# Reshaping a minibinder for a Dyadobacter dehydratase

A phenylalanine on a strand of the target, the 3-hydroxyacyl-ACP dehydratase from Dyadobacter, offers both an aromatic ring to lean on and a backbone to pair with. Around it lie loops and a partly hydrophobic helix, and a 67-residue minibinder is modelled against this site. All structures and outcomes here come from computation, and none from an assay.

Target sequence: MPQNDIFTIIGIDSTADTIASEVRINAEHHLFEGHFPGTPVTPGVIQLQMVKTVLEQHLQKELQLKSVRTCKFLEVLNPNVTPVIRLNIKYKIQEVIEVTASGVFEGTTFFKAQATYQ

Starting binder: QIIVELVEFLLKKIEEKGKFKPKFFYYKKPSKKEVKAFAKYLREEGMEEKKIKKLVKYLLENDIYIN

Predicted complex (target, then binder):
């Protein structure tokens, strides 16, 4: 697991239904050598995986992505420029866990997503 | 949902140290040309043609941008 860590969770602050978490991206991960030399780009699915991973750690259970209602990647997330991203996650537990999430840093929004987990 | 299958496929390719092509979709609906290029990438990486056809239709009909 540690040798495959593309990102690590630095911290989690939560209220009853909202999570704020800082996530550090490992810019030296070999993924970025091929994606792309000199201009690393964090894949969108990794940004979505950050949300799942933070939620799993907060809820202390494994989750499976069930559906994606919206998902937009608004800016290129270059870990050499932005090594730490702040995730804002609002969730509601019903038959499935409904999630609205975004990743931001210093006024830049990198992605927004609405999804469900089970 | 076919988008979930796409996410899982791409995450698996990352785990297998596969390379991504340049990003295809950011902040706007992809063009037909961009979707075709993405479909070619998925085909080269081994995704089943049946799933690729469903995904192409989905991407052209919906506002979800995943790469």
């Amino acid at each position: 697991m540690p040798q495959n860590d593309i990102f690590t969770i630095i911290g989690i602050d939560s209220t009853a239904d909202t999570i704020a978490s800082e996530v550090r991206i490992n810019a030296e991960h070999h993924l970025f050598e091929g994606h792309f030399p000199g201009t690393p780009v964090t894949p969108g699915v990794i940004q979505l995986q950050m949300v799942k991973t933070v939620l799993e750690q907060h809820l202390q259970k494994e989750l499976q992505l069930k559906s994606v209602r919206t998902c937009k990647f608004l800016e290129v997330l270059n870990p050499n420029v932005t090594p730490v991203i702040r995730l804002n996650i609002k969730y509601k537990i019903q038959e499935v866990i409904e999630v609205t999430a975004s990743g931001v840093f210093e006024g830049t929004t990198f992605f927004k997503a609405q999804a469900t987990y089970q | 949902q076919i988008i979930v299958e796409l996410v899982e496929f791409l995450l698996k390719k990352i785990e297998e140290k596969g390379k991504f092509k340049p990003k295809f979709f950011y902040y706007k609906k992809p063009s037909k040309k961009e979707v075709k290029a993405f479909a070619k990438y998925l085909r080269e990486e081994g995704m089943e043609e049946k799933k690729i056809k469903k995904l192409v239709k989905y991407l052209l009909e919906n506002d979800i941008y995943i790469n």

Each trial makes one or more swaps in the binder and is compared with the reference, the best design so far.

## The first helix and the target's strand

Trial 1. How do Q1W, L10I and Y65F together affect predicted recognition of the target?

Prediction: Recognition suffers greatly. In the reference, Q1 hydrogen-bonds to the backbone of target V68, L10 rests on target V45, and Y65 pairs its backbone with target C71. The variant cannot be placed with confidence, so its contacts are unknown and no single swap can be blamed. The starting design remains the reference.

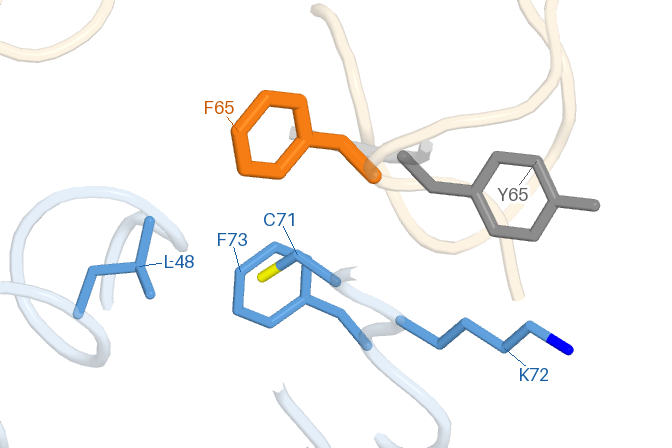
Y65F beside target C71, K72 and F73, with the old side chain gray, the new one orange and target residues blue. In every panel, a dashed line is a polar contact in that particular model; the text counts only contacts that most of the models share.

Trial 2. What is the computed verdict on Q1Y, I14V and Y65L?

Prediction: Detrimental, so none is kept. V14 still meets target L31, P43 and I46, and L65 preserves the contacts with target C71 and K72. Y1, however, loses glutamine's hold on target S67 and V68. That is the most visible cost, though the smaller side chains at 14 and 65 may contribute.

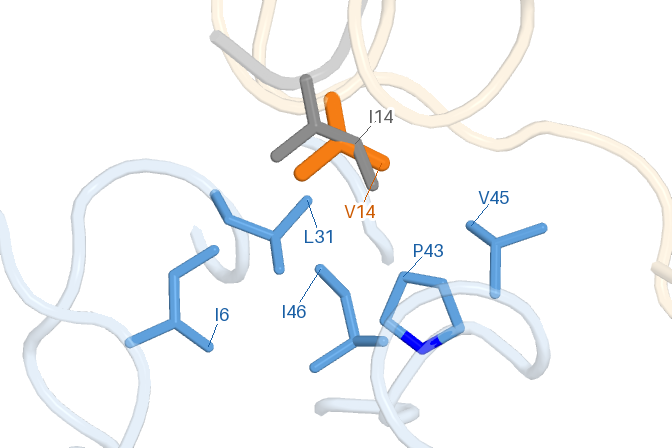
I14V among target L31, P43, V45 and I46.

Trial 3. Is modelled binding worse or better with I3M, Y26F and Y58W?

Prediction: Neither; it is about the same, and the reference stands. Binder positions 3 and 58 lose touch with target V68, which Y58 only grazes anyway, and binder I66 leaves target F73. Position 26 brushes F73 with either ring. These contacts appear dispensable in this design.

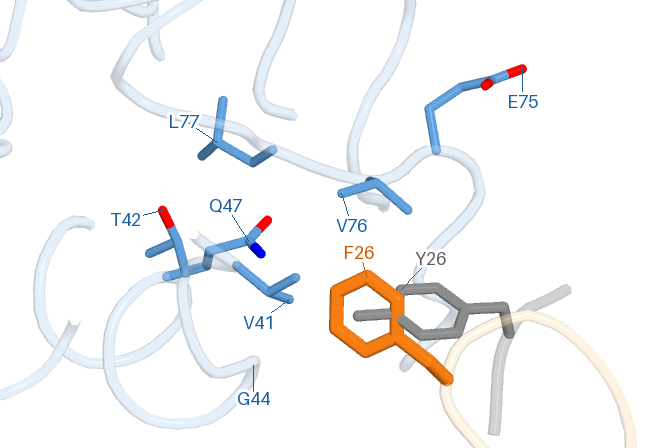
Y26F near target V41, T42, G44 and V76.

Trial 4. Does V7I push the expected affinity up or down?

Prediction: Neither direction, it seems. Both side chains sit in the first helix against target V45, L48 and L65. This hydrophobic patch apparently accepts an extra carbon without rewarding it, and V7 stays.

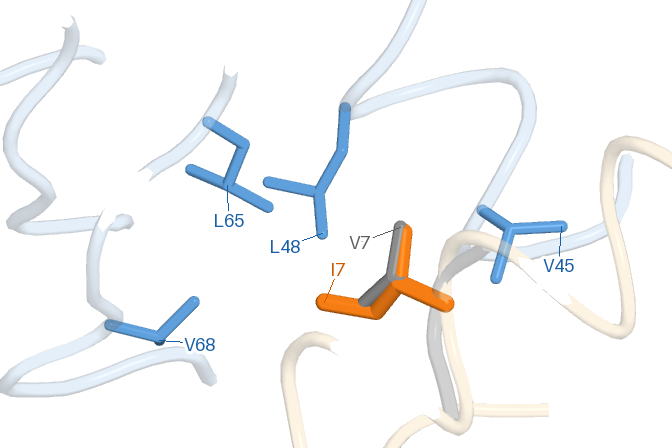
V7I facing target V45, L48 and L65.

## The long loop and its neighbours

Trial 5. Up, down or flat: predicted binding after K21Y, K23F and Y27W?

Prediction: Up. The lysines only skim target H35 and F36, and their aromatic replacements find no lasting partner. W27 keeps the backbone hydrogen bond to target F73 but gives up tyrosine's packing on target L74. The contacts at these positions do not explain the gain. All three swaps enter the reference.

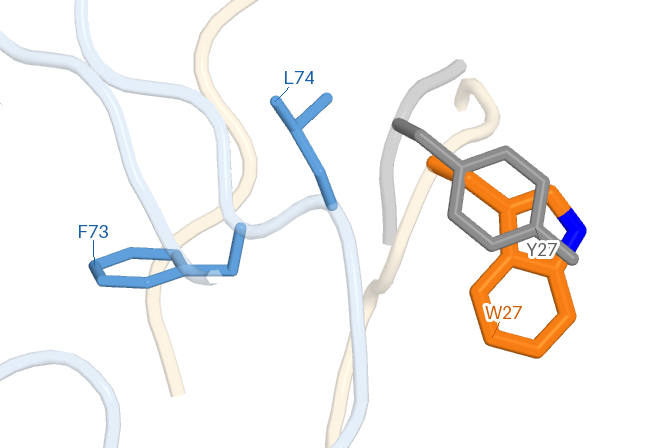
Y27W beside target F73 and L74.

Trial 6. Does the F20Y, D63Y and I64P variant retain, exceed or fall short of the reference's computed binding?

Prediction: It falls short and is set aside. Y20 holds target H35 and P43 but loses L31, perhaps because a hydroxyl suits that hydrophobic neighbour poorly. P64 gives up isoleucine's packing on target V68 and T70, and Y63 loses a faint contact with target C71 and K72. Thinner packing in both regions could account for the decline.

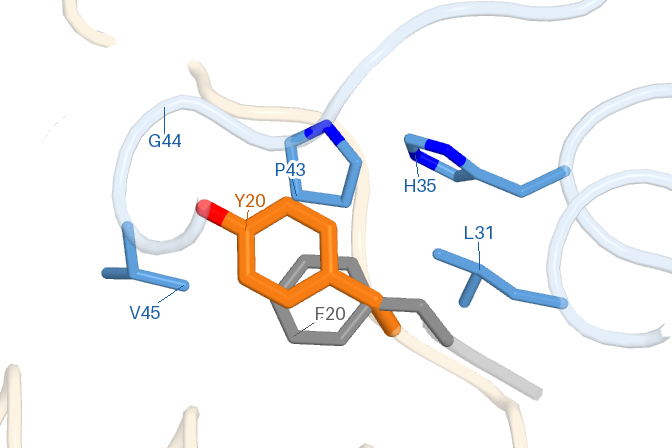
F20Y near target L31, H35 and P43.

Trial 7. What do Q1L, I3M and Y26T do to modelled recognition?

Prediction: Recognition suffers badly, and the reference is unchanged. Binder Y26 now spreads across target F73, L74, E75 and V76, whereas the short threonine reaches only F73. L1 has no side-chain amide to bond with target V68 and loses contact, while M3 still packs there. Positions 1 and 26 are the likelier sources of the loss.

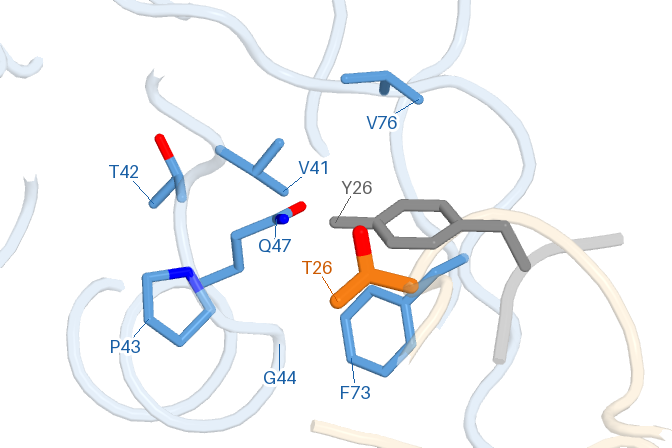
Y26T near target V41, G44, F73 and V76.

Trial 8. What is the computed verdict on Y21D, P22A and D63G?

Prediction: Detrimental, and the swaps are dropped. Binder P22 rests on the ring of target F36, but alanine merely grazes target H35. Positions 21 and 63 have little contact before or after. Binder I14 also slips off target L31 and P43, so removing the rigid proline may loosen more than its own contact.

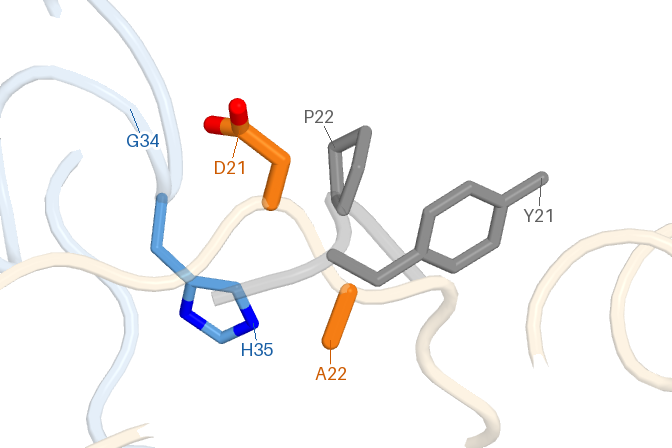
P22A and Y21D near target G34 and H35, with the old binder laid onto the new pose.

Trial 9. Is predicted binding worse or better with Q1P, F24K and Y26F?

Prediction: Worse, so the reference holds. K24 still lies against target F36, but P1 loses target S67 and V68, and F26 trades tyrosine's broad contact for a light touch on target F73. Binder N67 also loses its backbone bonds to target G44 and V45. Y26F is part of the neutral trial 3 too, but there the tyrosine has little contact to lose.

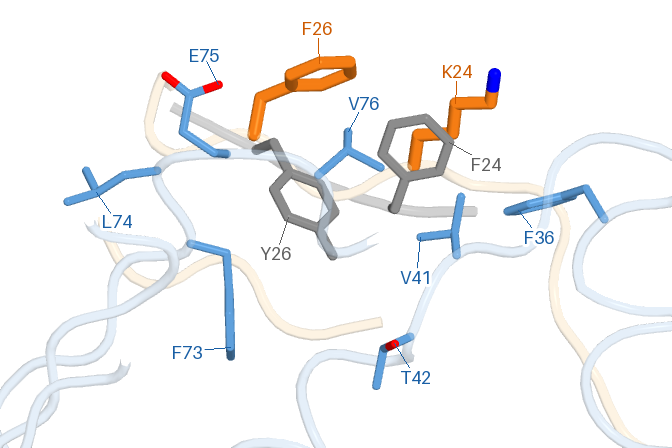
Y26F and F24K with target F36, F73, L74 and V76.

## The chain ends and the loop

Trial 10. Do Q1N, V4N and Y21D push the expected affinity up or down?

Prediction: Far down, and none is kept. The shorter N1 bonds to the backbone of target K66 instead of V68. Polar N4 keeps target L65 but loses S67, and binder V7 comes away from L65. D21, like Y21, has no stable partner. New hydrogen bonds from binder Y58 and D63 do not rescue the design, which suggests that the first helix's seating matters.

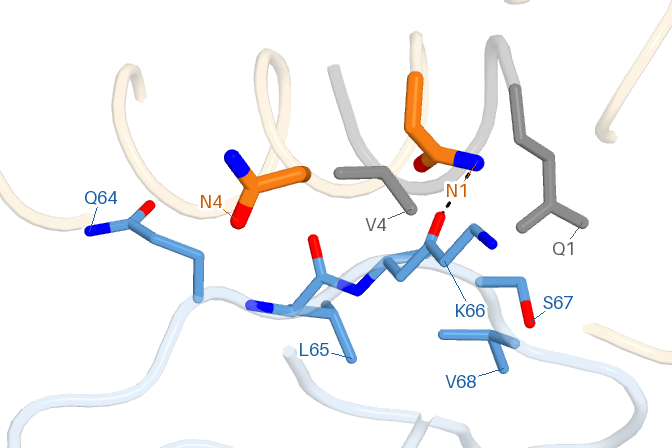
Q1N and V4N along target L65, K66, S67 and V68.

Trial 11. Up, down or flat: modelled binding after Q1R, K19Y and Y26L?

Prediction: Sharply down, leaving the reference in place. R1 only skims target S67 and lacks the bond to V68. L26 gives up tyrosine's broad packing and just reaches target F73, while position 19 grazes target L31 either way. Binder N67 again loses its backbone bonds. The pattern resembles trial 9, with positions 1 and 26 weakened together.

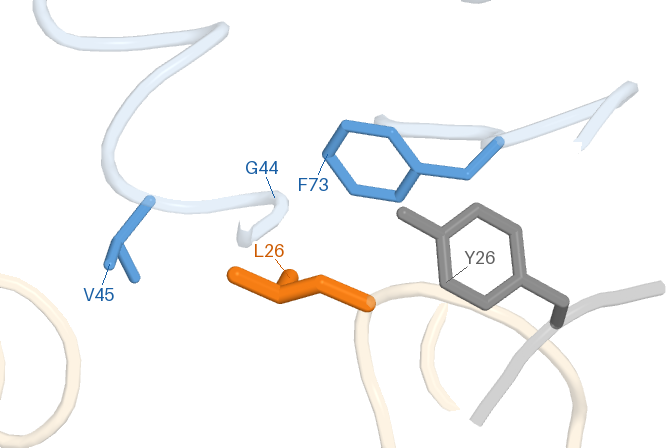
Y26L near target G44, V45 and F73, with the old binder laid onto the new pose.

Trial 12. Does the F23L variant retain, exceed or fall short of the reference's predicted binding?

Prediction: It retains it. Neither side chain makes lasting contact with the target, so the ring at this loop position appears unnecessary. F23 stays.

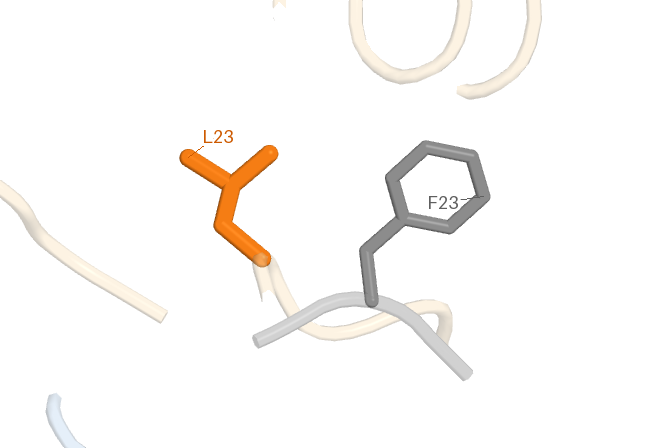
F23L, with no target residue close enough to be drawn.

Trial 13. How do I14G, Y21G and N67D affect computed recognition?

Prediction: Recognition suffers greatly, and the variant is discarded. Glycine at 14 removes the packing on target L31, P43 and I46, and tends to destabilise a helix. G21 only brushes target H35. D67 forms a salt bridge with target K72 in place of asparagine's hydrogen bonds to target G44 and V45. The whole pose shifts, and the new charge pair apparently cannot make up for the lost contacts.

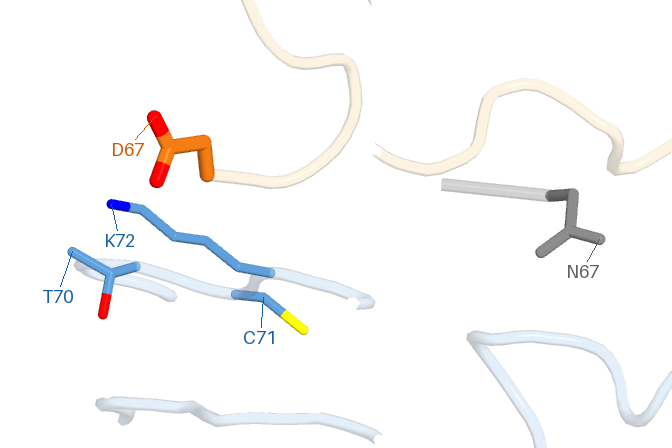
N67D beside target T70, C71 and K72, with the old binder laid onto the new pose.

## Around target L31, G44 and V45

Trial 14. What is the computed verdict on L10R, F25M and W27Y?

Prediction: Beneficial. R10 packs on target V45 as leucine does, presumably through the hydrocarbon part of its side chain. M25 loses a faint touch on target F73. The restored Y27 packs on target L74 in place of tryptophan's backbone bond to F73, and binder Y21 now meets target H35. The credit cannot be divided, and all three swaps join the reference.

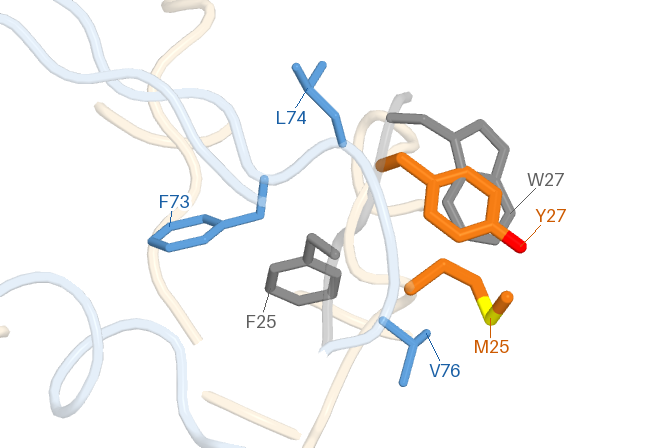
W27Y and F25M near target F73, L74 and V76.

Trial 15. Is predicted binding worse or better with G18Q?

Prediction: Much worse, so G18 stays. This glycine, just past the first helix, lightly touches target H30 and L31, and glutamine makes no lasting contact. Nearby binder F20 loses its packing on target L31 and P43 and its hydrogen bond to H35. Glycine probably permits a backbone turn that seats F20.

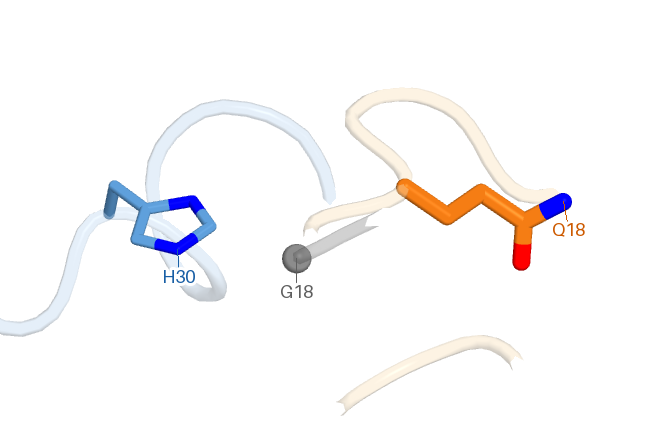
G18Q near target H30.

Trial 16. Does Y26E push the expected affinity up or down?

Prediction: Far up, and the swap is kept. In this reference, Y26 packs on target V41, F73 and V76 and bonds to the backbone of T42. Glutamate keeps F73 and bonds instead to the backbone of target G44, at the start of a helix. Elsewhere, binder G18 gains a backbone bond to target L31 and binder D63 a salt bridge with target K72, although binder Y27 and I66 lose some packing.

Exposed backbone NH groups and a partial positive charge make the start of a helix a natural partner for a carboxylate. Threonine, leucine and phenylalanine carry no such charge, which may explain the contrast, although they are tested only alongside other swaps.

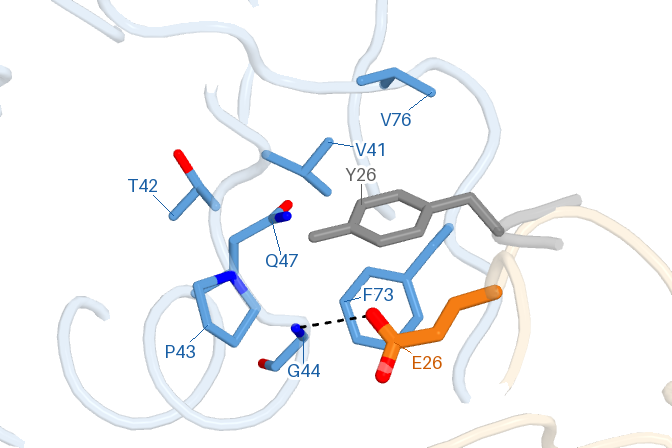
Y26E among target V41, T42, G44 and F73.

## What the target wants

The best design overall comes from trial 16. It carries L10R, K21Y, K23F, F25M and Y26E, with position 27 back to tyrosine. Its modelled interface is confident, and it is predicted to bind far better than the start.

Final binder: QIIVELVEFRLKKIEEKGKFYPFFMEYKKPSKKEVKAFAKYLREEGMEEKKIKKLVKYLLENDIYIN

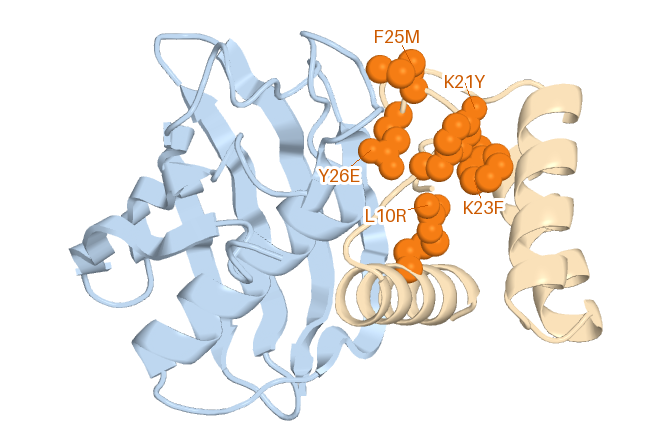
The final complex, with the target pale blue, the binder pale orange and side chains that differ from the start shown as orange spheres.

The predictions favor a first helix that lays aliphatic side chains, binder V4, V7, L11 and I14, across target L65, V45, I46 and L31. Position 7 accepts isoleucine, and position 10 accepts arginine. They also favor glutamine at position 1, bonded to the backbone of target V68. Every design replacing it fares worse, though each carries other swaps too.

In the loop, the clearest preferences are glycine at 18 and glutamate at 26, the latter facing target G44 and F73. Binder F20 and P22 cover target L31, P43, H35 and F36, while position 23 takes either phenylalanine or leucine. Near the other end, binder I64 and I66 supply hydrophobic contact with target V68, T70 and F73, and D63 pairs with target K72.

The predictions argue against adding a side chain at 18 and, less firmly, against stripping the packing from 14, 22 or 64 or making 4 polar. They favor hydrophobic cover over the target's nonpolar patches, with polar groups placed where its backbone can meet them.